# Nanobody replacements against a YlxR family protein

A histidine, able to give or accept a hydrogen bond, stands out on an alanine-rich helix of the target, a YlxR family protein from the Terrabacteria group. The binder is a nanobody (VHH) with three binding loops, CDR1, CDR2 and CDR3. Every gain, loss and neutral effect here, like every structure, is computed rather than measured.

Target sequence: MAPRTGPERTCVGCRTSGSKLDLIRIVRTPHGEVRVDATGRAPGRGAYVHADRACATAAIAHGSLARSLRVGLRAEEAARLGNEIEREIERDVRR

Starting nanobody: QVQLVETGGGLVQPGGSLRLSCTASGFTLSDNEMRWVRQAPGKGLEWLSGIIGKRGKTTYADSVKGRFTISRDNAKNTLYLQMNSLQPDDTAVYFCAAIVFSGNWLNIEAPAQEYWGQGTQVTVSS

In silico complex, binder last:
Amino acid sequence: MAPRTGPERTCVGCRTSGSKLDLIRIVRTPHGEVRVDATGRAPGRGAYVHADRACATAAIAHGSLARSLRVGLRAEEAARLGNEIEREIERDVRR
Amino acid sequence: QVQLVETGGGLVQPGGSLRLSCTASGFTLSDNEMRWVRQAPGKGLEWLSGIIGKRGKTTYADSVKGRFTISRDNAKNTLYLQMNSLQPDDTAVYFCAAIVFSGNWLNIEAPAQEYWGQGTQVTVSS
């Protein structure tokens, strides 16, 4: 059985590393959209945040997510992304 | 209304230990980012340690790693800093600080606000 941890990635919110299993991948698609990548394999530039509201808040509020993805986020886009991340957090909290 | 109140400071001998407490009201500690910061006499602010989120991921400044431990009691909504092997250059005012989610993602410029306690004095002296 392969190790559960997989490669480590740094959360752009809290700036500590973690297993990809504990992280949500956010992708900037080739067409410029920014969204949660539930598969981990969507094409485009990726960044990672812990499945945790505090990490998501830090990543969005301080601009580190936008910088990591090399994109500008309008307020409405950031809000939709925040809500997407919260939905992913709720999925991970089950048991 | 957000409040942070530090307690537990005092006078301690070199090599001694002290535990600081920071009781939070107006928000849930485990949903947010909490920090300990100090200011020594005549110096600027020095970040010491942080704890963030429900999993409680912790980070430490190199200057205190191994001697200080950040922790929290979520039921009491209280943050702690256990300080061991204290030396005179640890003398400072110690502050608890929080980065608190506003509850509204639409306010991108202020989705979080920073709050500070009033600080507690720690003096390490023989």
């Amino acid at each position: 059985m392969a190790p559960r941890t997989g490669p480590e990635r740094t959360c752009v919110g809290c700036r500590t590393s973690g297993s990809k299993l504990d992280l949500i991948r956010i992708v900037r698609t080739p067409h410029g959209e920014v969204r949660v990548d539930a598969t981990g394999r969507a094409p485009g530039r990726g960044a990672y945040v812990h499945a945790d509201r505090a990490c998501a808040t830090a990543a969005i509020a301080h601009g580190s997510l936008a910088r990591s993805l090399r994109v500008g986020l309008r307020a409405e886009e950031a809000a939709r992304l925040g809500n997407e991340i919260e939905r992913e957090i709720e999925r991970d909290v089950r048991r | 209304q957000v409040q942070l109140v530090e307690t537990g400071g005092g006078l301690v001998q070199p090599g001694g230990s002290l535990r600081l407490s920071c009781t939070a009201s107006g928000f849930t500690l485990s949903d947010n980012e909490m920090r300990w910061v100090r200011q020594a006499p005549g110096k600027g602010l020095e970040w010491l340690s942080g704890i963030i989120g429900k999993r409680g991921k912790t980070t430490y400044a190199d200057s205190v790693k191994g001697r200080f431990t950040i922790s929290r009691d979520n039921a009491k909504n209280t943050l702690y800093l256990q300080m061991n092997s204290l030396q005179p250059d640890d003398t400072a005012v110690y502050f608890c600080a929080a980065i608190v989610f506003s509850g509204n993602w639409l306010n991108i410029e202020a989705p979080a606000q920073e709050y500070w306690g009033q600080g507690t004095q720690v003096t390490v002296s023989s």

Numbering runs sequentially along each chain and follows no antibody scheme. Each variant is made from, and compared with, the parent sequence, meaning the best design so far.

## CDR1 and CDR3

Problem: The starting nanobody cannot be placed reliably on the target, so its CDR1 residue N32 has no known partners. What does N32F do?

Solution: Computed binding goes down, and N32 stays. The placement is still uncertain, so contacts cannot explain the loss.

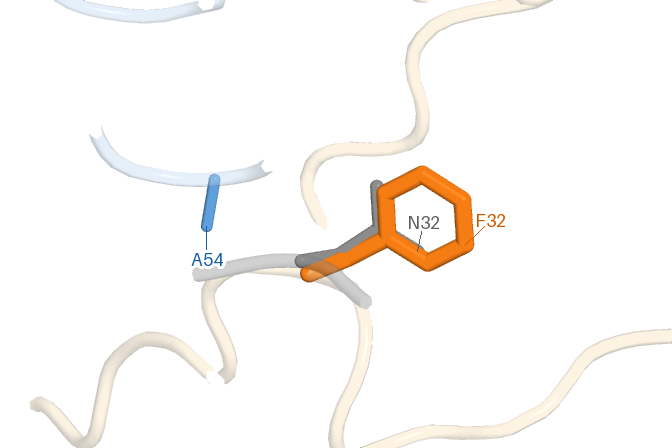
N32F is shown with target A54, with the old side chain in gray, the new one in orange and the target in blue. Dashes in these pictures mark polar contacts in a single prediction; a bond that most other predictions lack is treated as absent in the text.

Problem: Binder I108, in CDR3, likewise has no assignable contacts. How does I108Y fare?

Solution: Predicted binding is about the same, and I108 stays. The larger, aromatic side chain leaves the binding geometry unresolved.

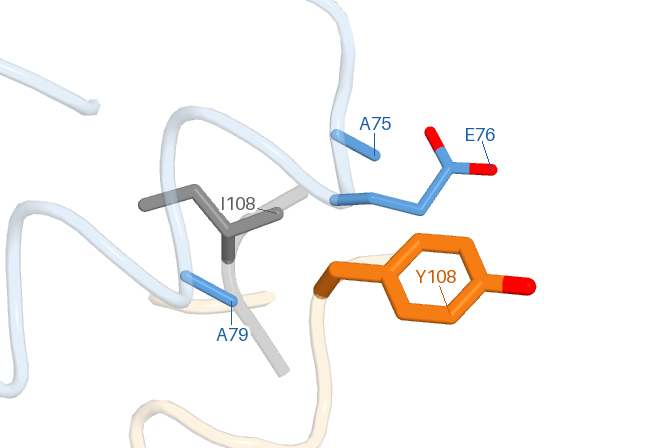
I108Y is shown with target A75, E76 and A79, the old binder laid onto the new pose.

Problem: The partners of binder L106, also in CDR3, are equally uncertain. What follows from L106Y?

Solution: Computed binding hardly moves, and the parent sequence stands. With no dependable complex, this says little about what the position prefers.

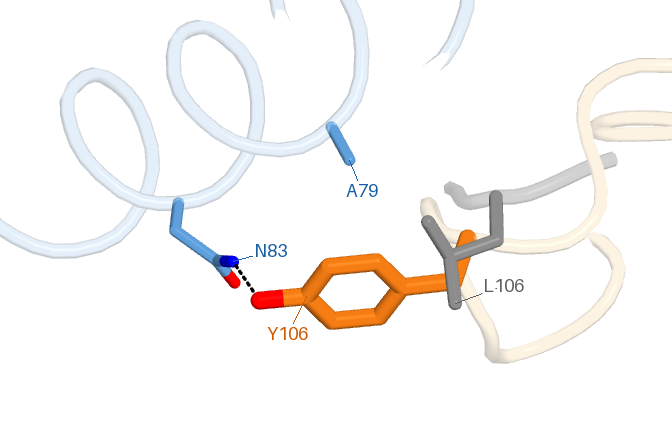
L106Y is shown with target A79 and N83.

Problem: Binder P111 lies further along CDR3, again without defined contacts. What does P111L do?

Solution: It is predicted to improve binding and joins the parent sequence. The nanobody now takes a credible position, with L111 resting against target T57 and A61. Leucine probably covers these small helical side chains well, and removing proline's backbone constraint may also help the loop settle.

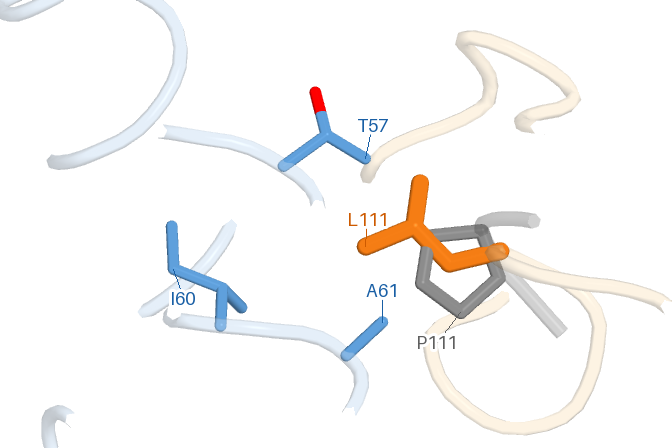
P111L is shown with target T57, I60 and A61.

Problem: Binder L111 lies against target T57 and A61. What happens with the aromatic replacement L111F?

Solution: Computed binding holds level, so L111 stays. F111 contacts target I60 and A61. Binder F101 trades target A54 and A58 for R53, while binder W105 gains contact with target A56 and a hydrogen bond to the backbone of target G82. The gains and losses appear to cancel.

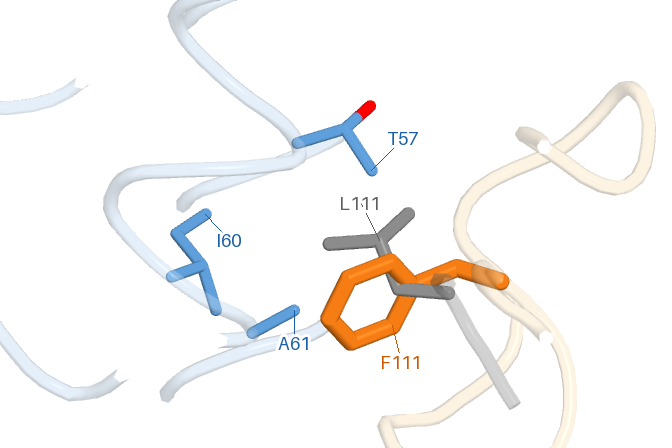
L111F is shown with target T57, I60 and A61, the old binder laid onto the new pose.

## Around target H50, D52 and R53

Problem: Binder K54, in CDR2, makes a backbone hydrogen bond to target D52. How does K54S compare?

Solution: The replacement is predicted to impair binding and is dropped. S54 keeps the backbone bond and adds a hydrogen bond to D52, so the contacts do not explain the decline. An extra hydrogen bond need not mean a better design.

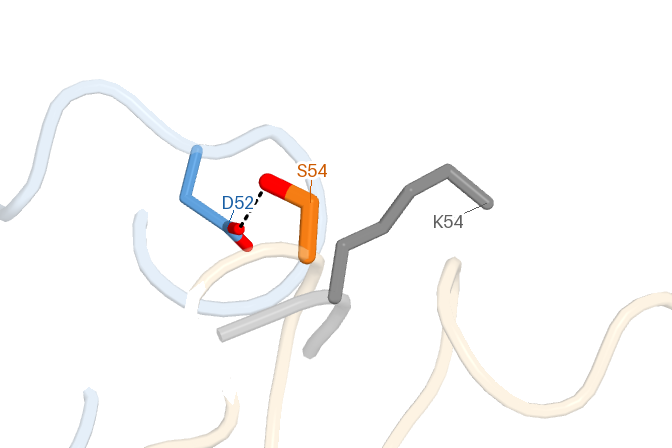
K54S is shown with target D52.

Problem: Binder G103, in CDR3, has no consistent contact with the target. What is the effect of G103D?

Solution: Computed binding goes up, and D103 is carried forward with L111. The aspartate forms a salt bridge with target R53, and binder R55 gains a backbone hydrogen bond to target D52. Pairing opposite charges is a likely reason, though replacing a flexible glycine could also steady the loop.

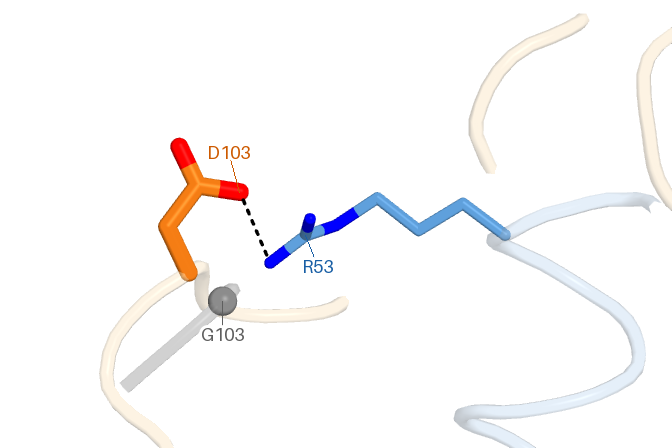
G103D is shown with target R53.

Problem: Binder K57, in CDR2, leans on target C14 and H50. What does the charge reversal K57D do?

Solution: Predicted binding is essentially unchanged, and the parent sequence keeps K57. D57 touches only C14, while binder R55 picks up the contact with H50, perhaps compensating. The sign of the charge seems to matter little here.

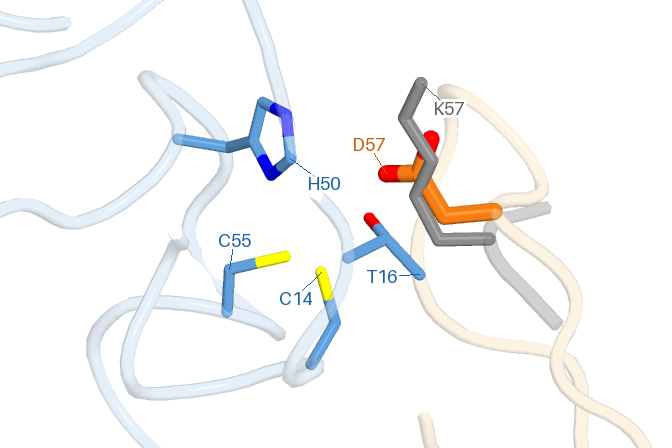
K57D is shown with target C14, T16, H50 and C55.

## Along the target's helices

Problem: Binder E33, in CDR1, forms a hydrogen bond with target H62. How does E33W fare?

Solution: Computed binding goes down sharply, and E33 is retained. The variant no longer has a reliable position on the target. Losing the glutamate's bond to the histidine is a plausible cause, and tryptophan's bulk may add to the damage.

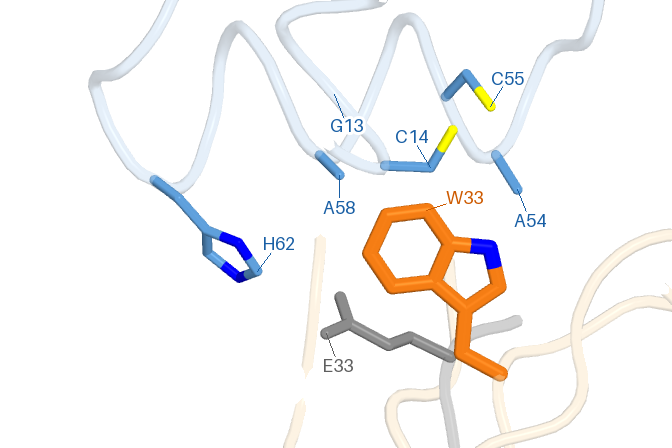
E33W is shown with target residues including C14, A54, A58 and H62.

Problem: In the parent sequence, binder I108 now sits against target I60 and A75. What comes of I108L?

Solution: Little changes in predicted binding, so I108 remains. L108 keeps A75 and exchanges I60 for target A78. This nonpolar patch seems to accept either branching pattern of a similarly sized side chain.

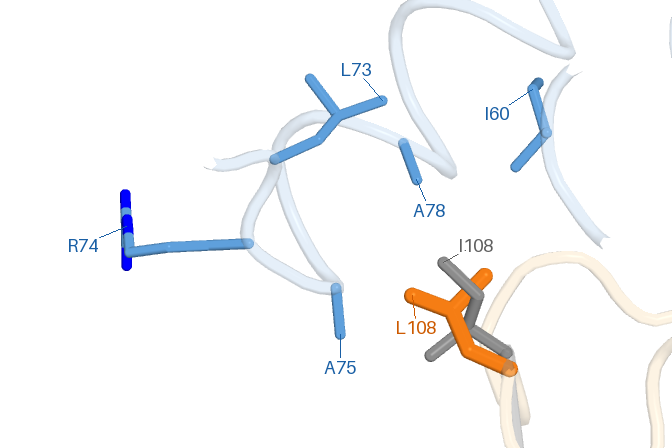
I108L is shown with target I60, L73, R74, A75 and A78.

Problem: E33N puts a neutral, polar side chain where the binder's glutamate bonds to target H62. What is the result?

Solution: It is predicted to impair binding severely and is not kept. No trustworthy complex emerges. Asparagine can form hydrogen bonds, but it is shorter and uncharged, which suggests that the position needs glutamate's reach, its charge or both.

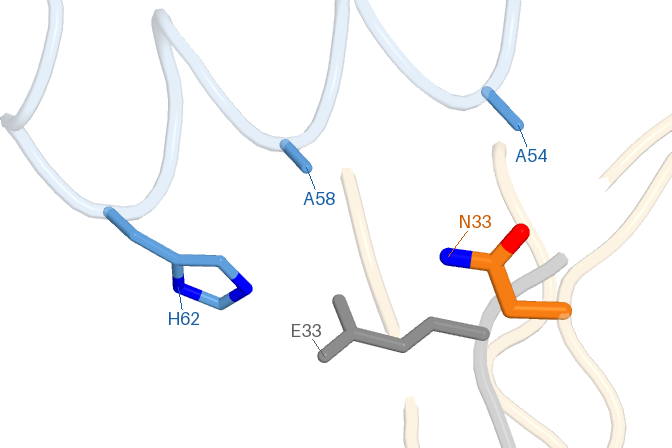
E33N is shown with target A54, A58 and H62.

## CDR2 and neighbouring CDR1

Problem: Binder G53, in CDR2, only grazes target D52 and A54. What does G53R do?

Solution: Computed binding drops steeply, and glycine stays. The nanobody's placement becomes uncertain. Although arginine might seem a natural partner for D52, there may be no room for it, or the loop may need a backbone shape that glycine adopts more easily.

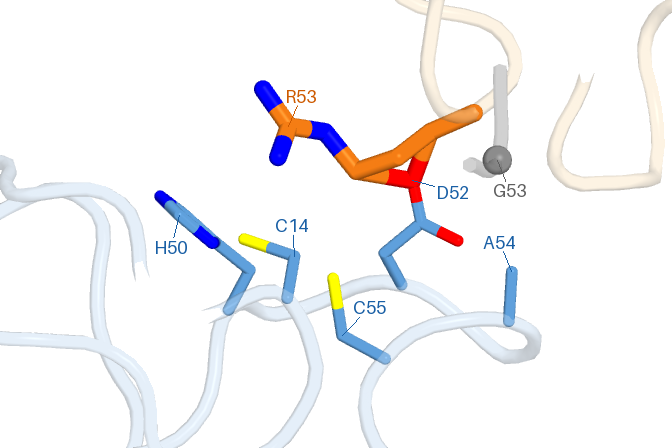
G53R is shown with target C14, H50, D52, A54 and C55.

Problem: Binder K57 still contacts target C14 and H50. How does K57Y compare?

Solution: Computed binding goes up, and Y57 enters the parent sequence. Tyrosine keeps those partners and also reaches target D52 and C55, although binder R55 loses its backbone hydrogen bond to D52. Since lysine and aspartate perform alike here, the gain probably comes from the broad ring covering more of the surface.

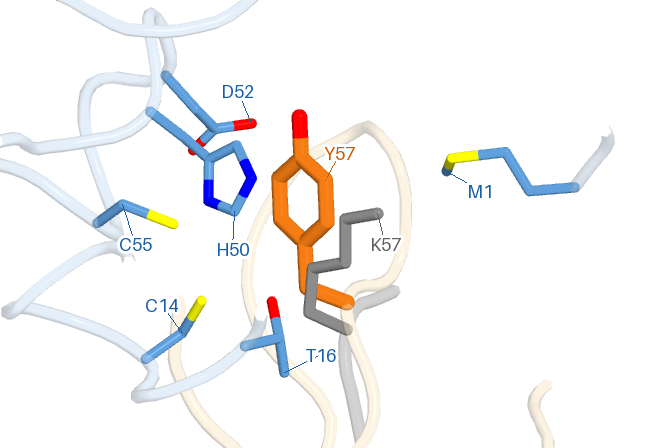
K57Y is shown with target residues including C14, H50, D52 and C55.

Problem: Binder Y57 spans target C14, H50, D52 and C55. What happens with Y57I?

Solution: The replacement is predicted to impair binding, so Y57 stays. I57 touches target C14, T16 and H50 but misses D52 and C55. Binder I52 also loses target C14, while binder R55 regains its backbone bond to D52. Hydrophobic character alone apparently cannot match tyrosine's length and flat shape.

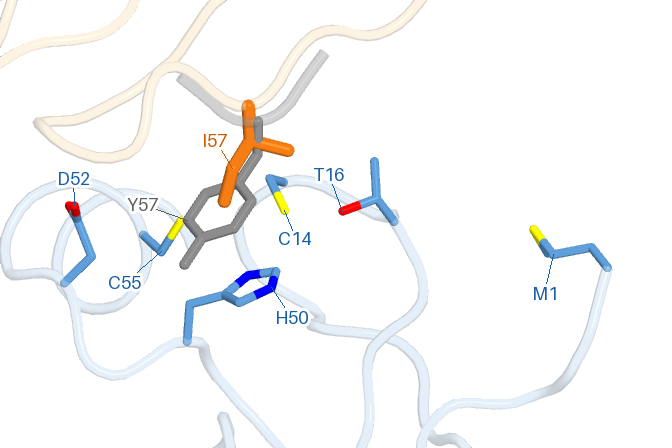
Y57I is shown with target residues including C14, T16, H50, D52 and C55.

Problem: E33K reverses the charge of the binder residue that bonds to target H62. What follows?

Solution: Computed binding goes down by a wide margin, and the parent sequence is unchanged. K33 merely brushes H62, and binder L111 loses a contact it has by now with target I60. Lysine's charged amine cannot accept a hydrogen bond. Together with the tryptophan and asparagine variants, this points to a specific need for the glutamate carboxylate.

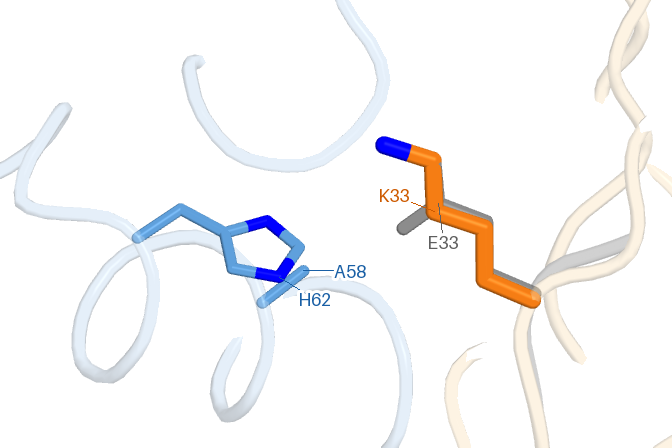
E33K is shown with target A58 and H62.

Problem: Binder I52, in CDR2, lies against target C14, A54 and C55. What is the effect of I52Y?

Solution: It is predicted to impair binding greatly, and I52 is kept. Y52 retains only C14, and a regained backbone hydrogen bond from binder R55 to target D52 does not make up the loss. The ring is probably too large for a space that suits isoleucine.

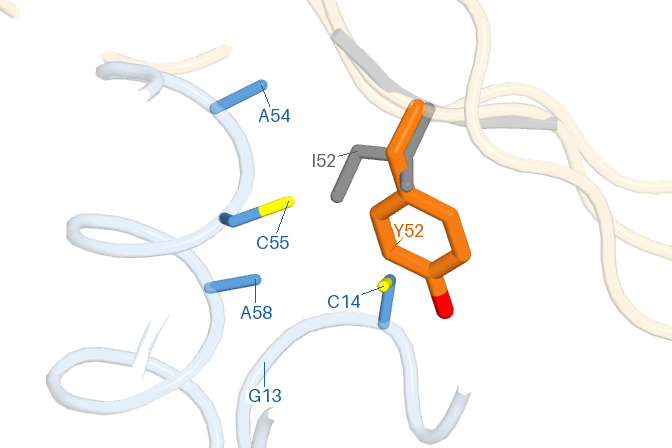
I52Y is shown with target G13, C14, A54, C55 and A58.

## The whole interface

The best design is P111L+G103D+K57Y. Its computed binding is far better than that of the start, and its interface is predicted with moderate confidence.

Final nanobody: QVQLVETGGGLVQPGGSLRLSCTASGFTLSDNEMRWVRQAPGKGLEWLSGIIGKRGYTTYADSVKGRFTISRDNAKNTLYLQMNSLQPDDTAVYFCAAIVFSDNWLNIEALAQEYWGQGTQVTVSS

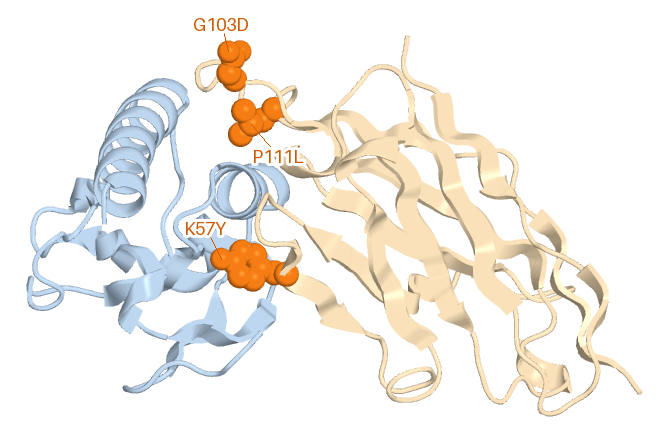
The final complex is shown with the target in pale blue, the binder in pale orange and the side chains that differ from the start as orange spheres.

Across the target's helices, the predictions favor a nonpolar CDR3 surface. Binder L111 covers target T57, I60 and A61, and binder I108 meets target I60, A75 and A78. Phenylalanine serves about equally at 111, as does leucine at 108, whereas proline at 111 is disfavored. Binder F101, W105 and L106 extend this surface over target residues such as A54, A58 and A79, though no variant tests F101 or W105.

Near target C14 and C55, the predictions favor a compact isoleucine at binder position 52, glycine at 53, lysine over serine at 54 and a broad tyrosine ring at 57. Binder R55 forms a salt bridge with target D22 but also lies near the like charge of target R4. Aspartate is preferred to glycine at binder position 103, although its salt bridge to target R53 is not among the final model's main contacts.

Opposite target H62, the predictions favor glutamate at binder position 33 over every alternative tried. The replacements they most strongly advise against are those that remove this glutamate or put a bulky side chain at binder position 52 or 53.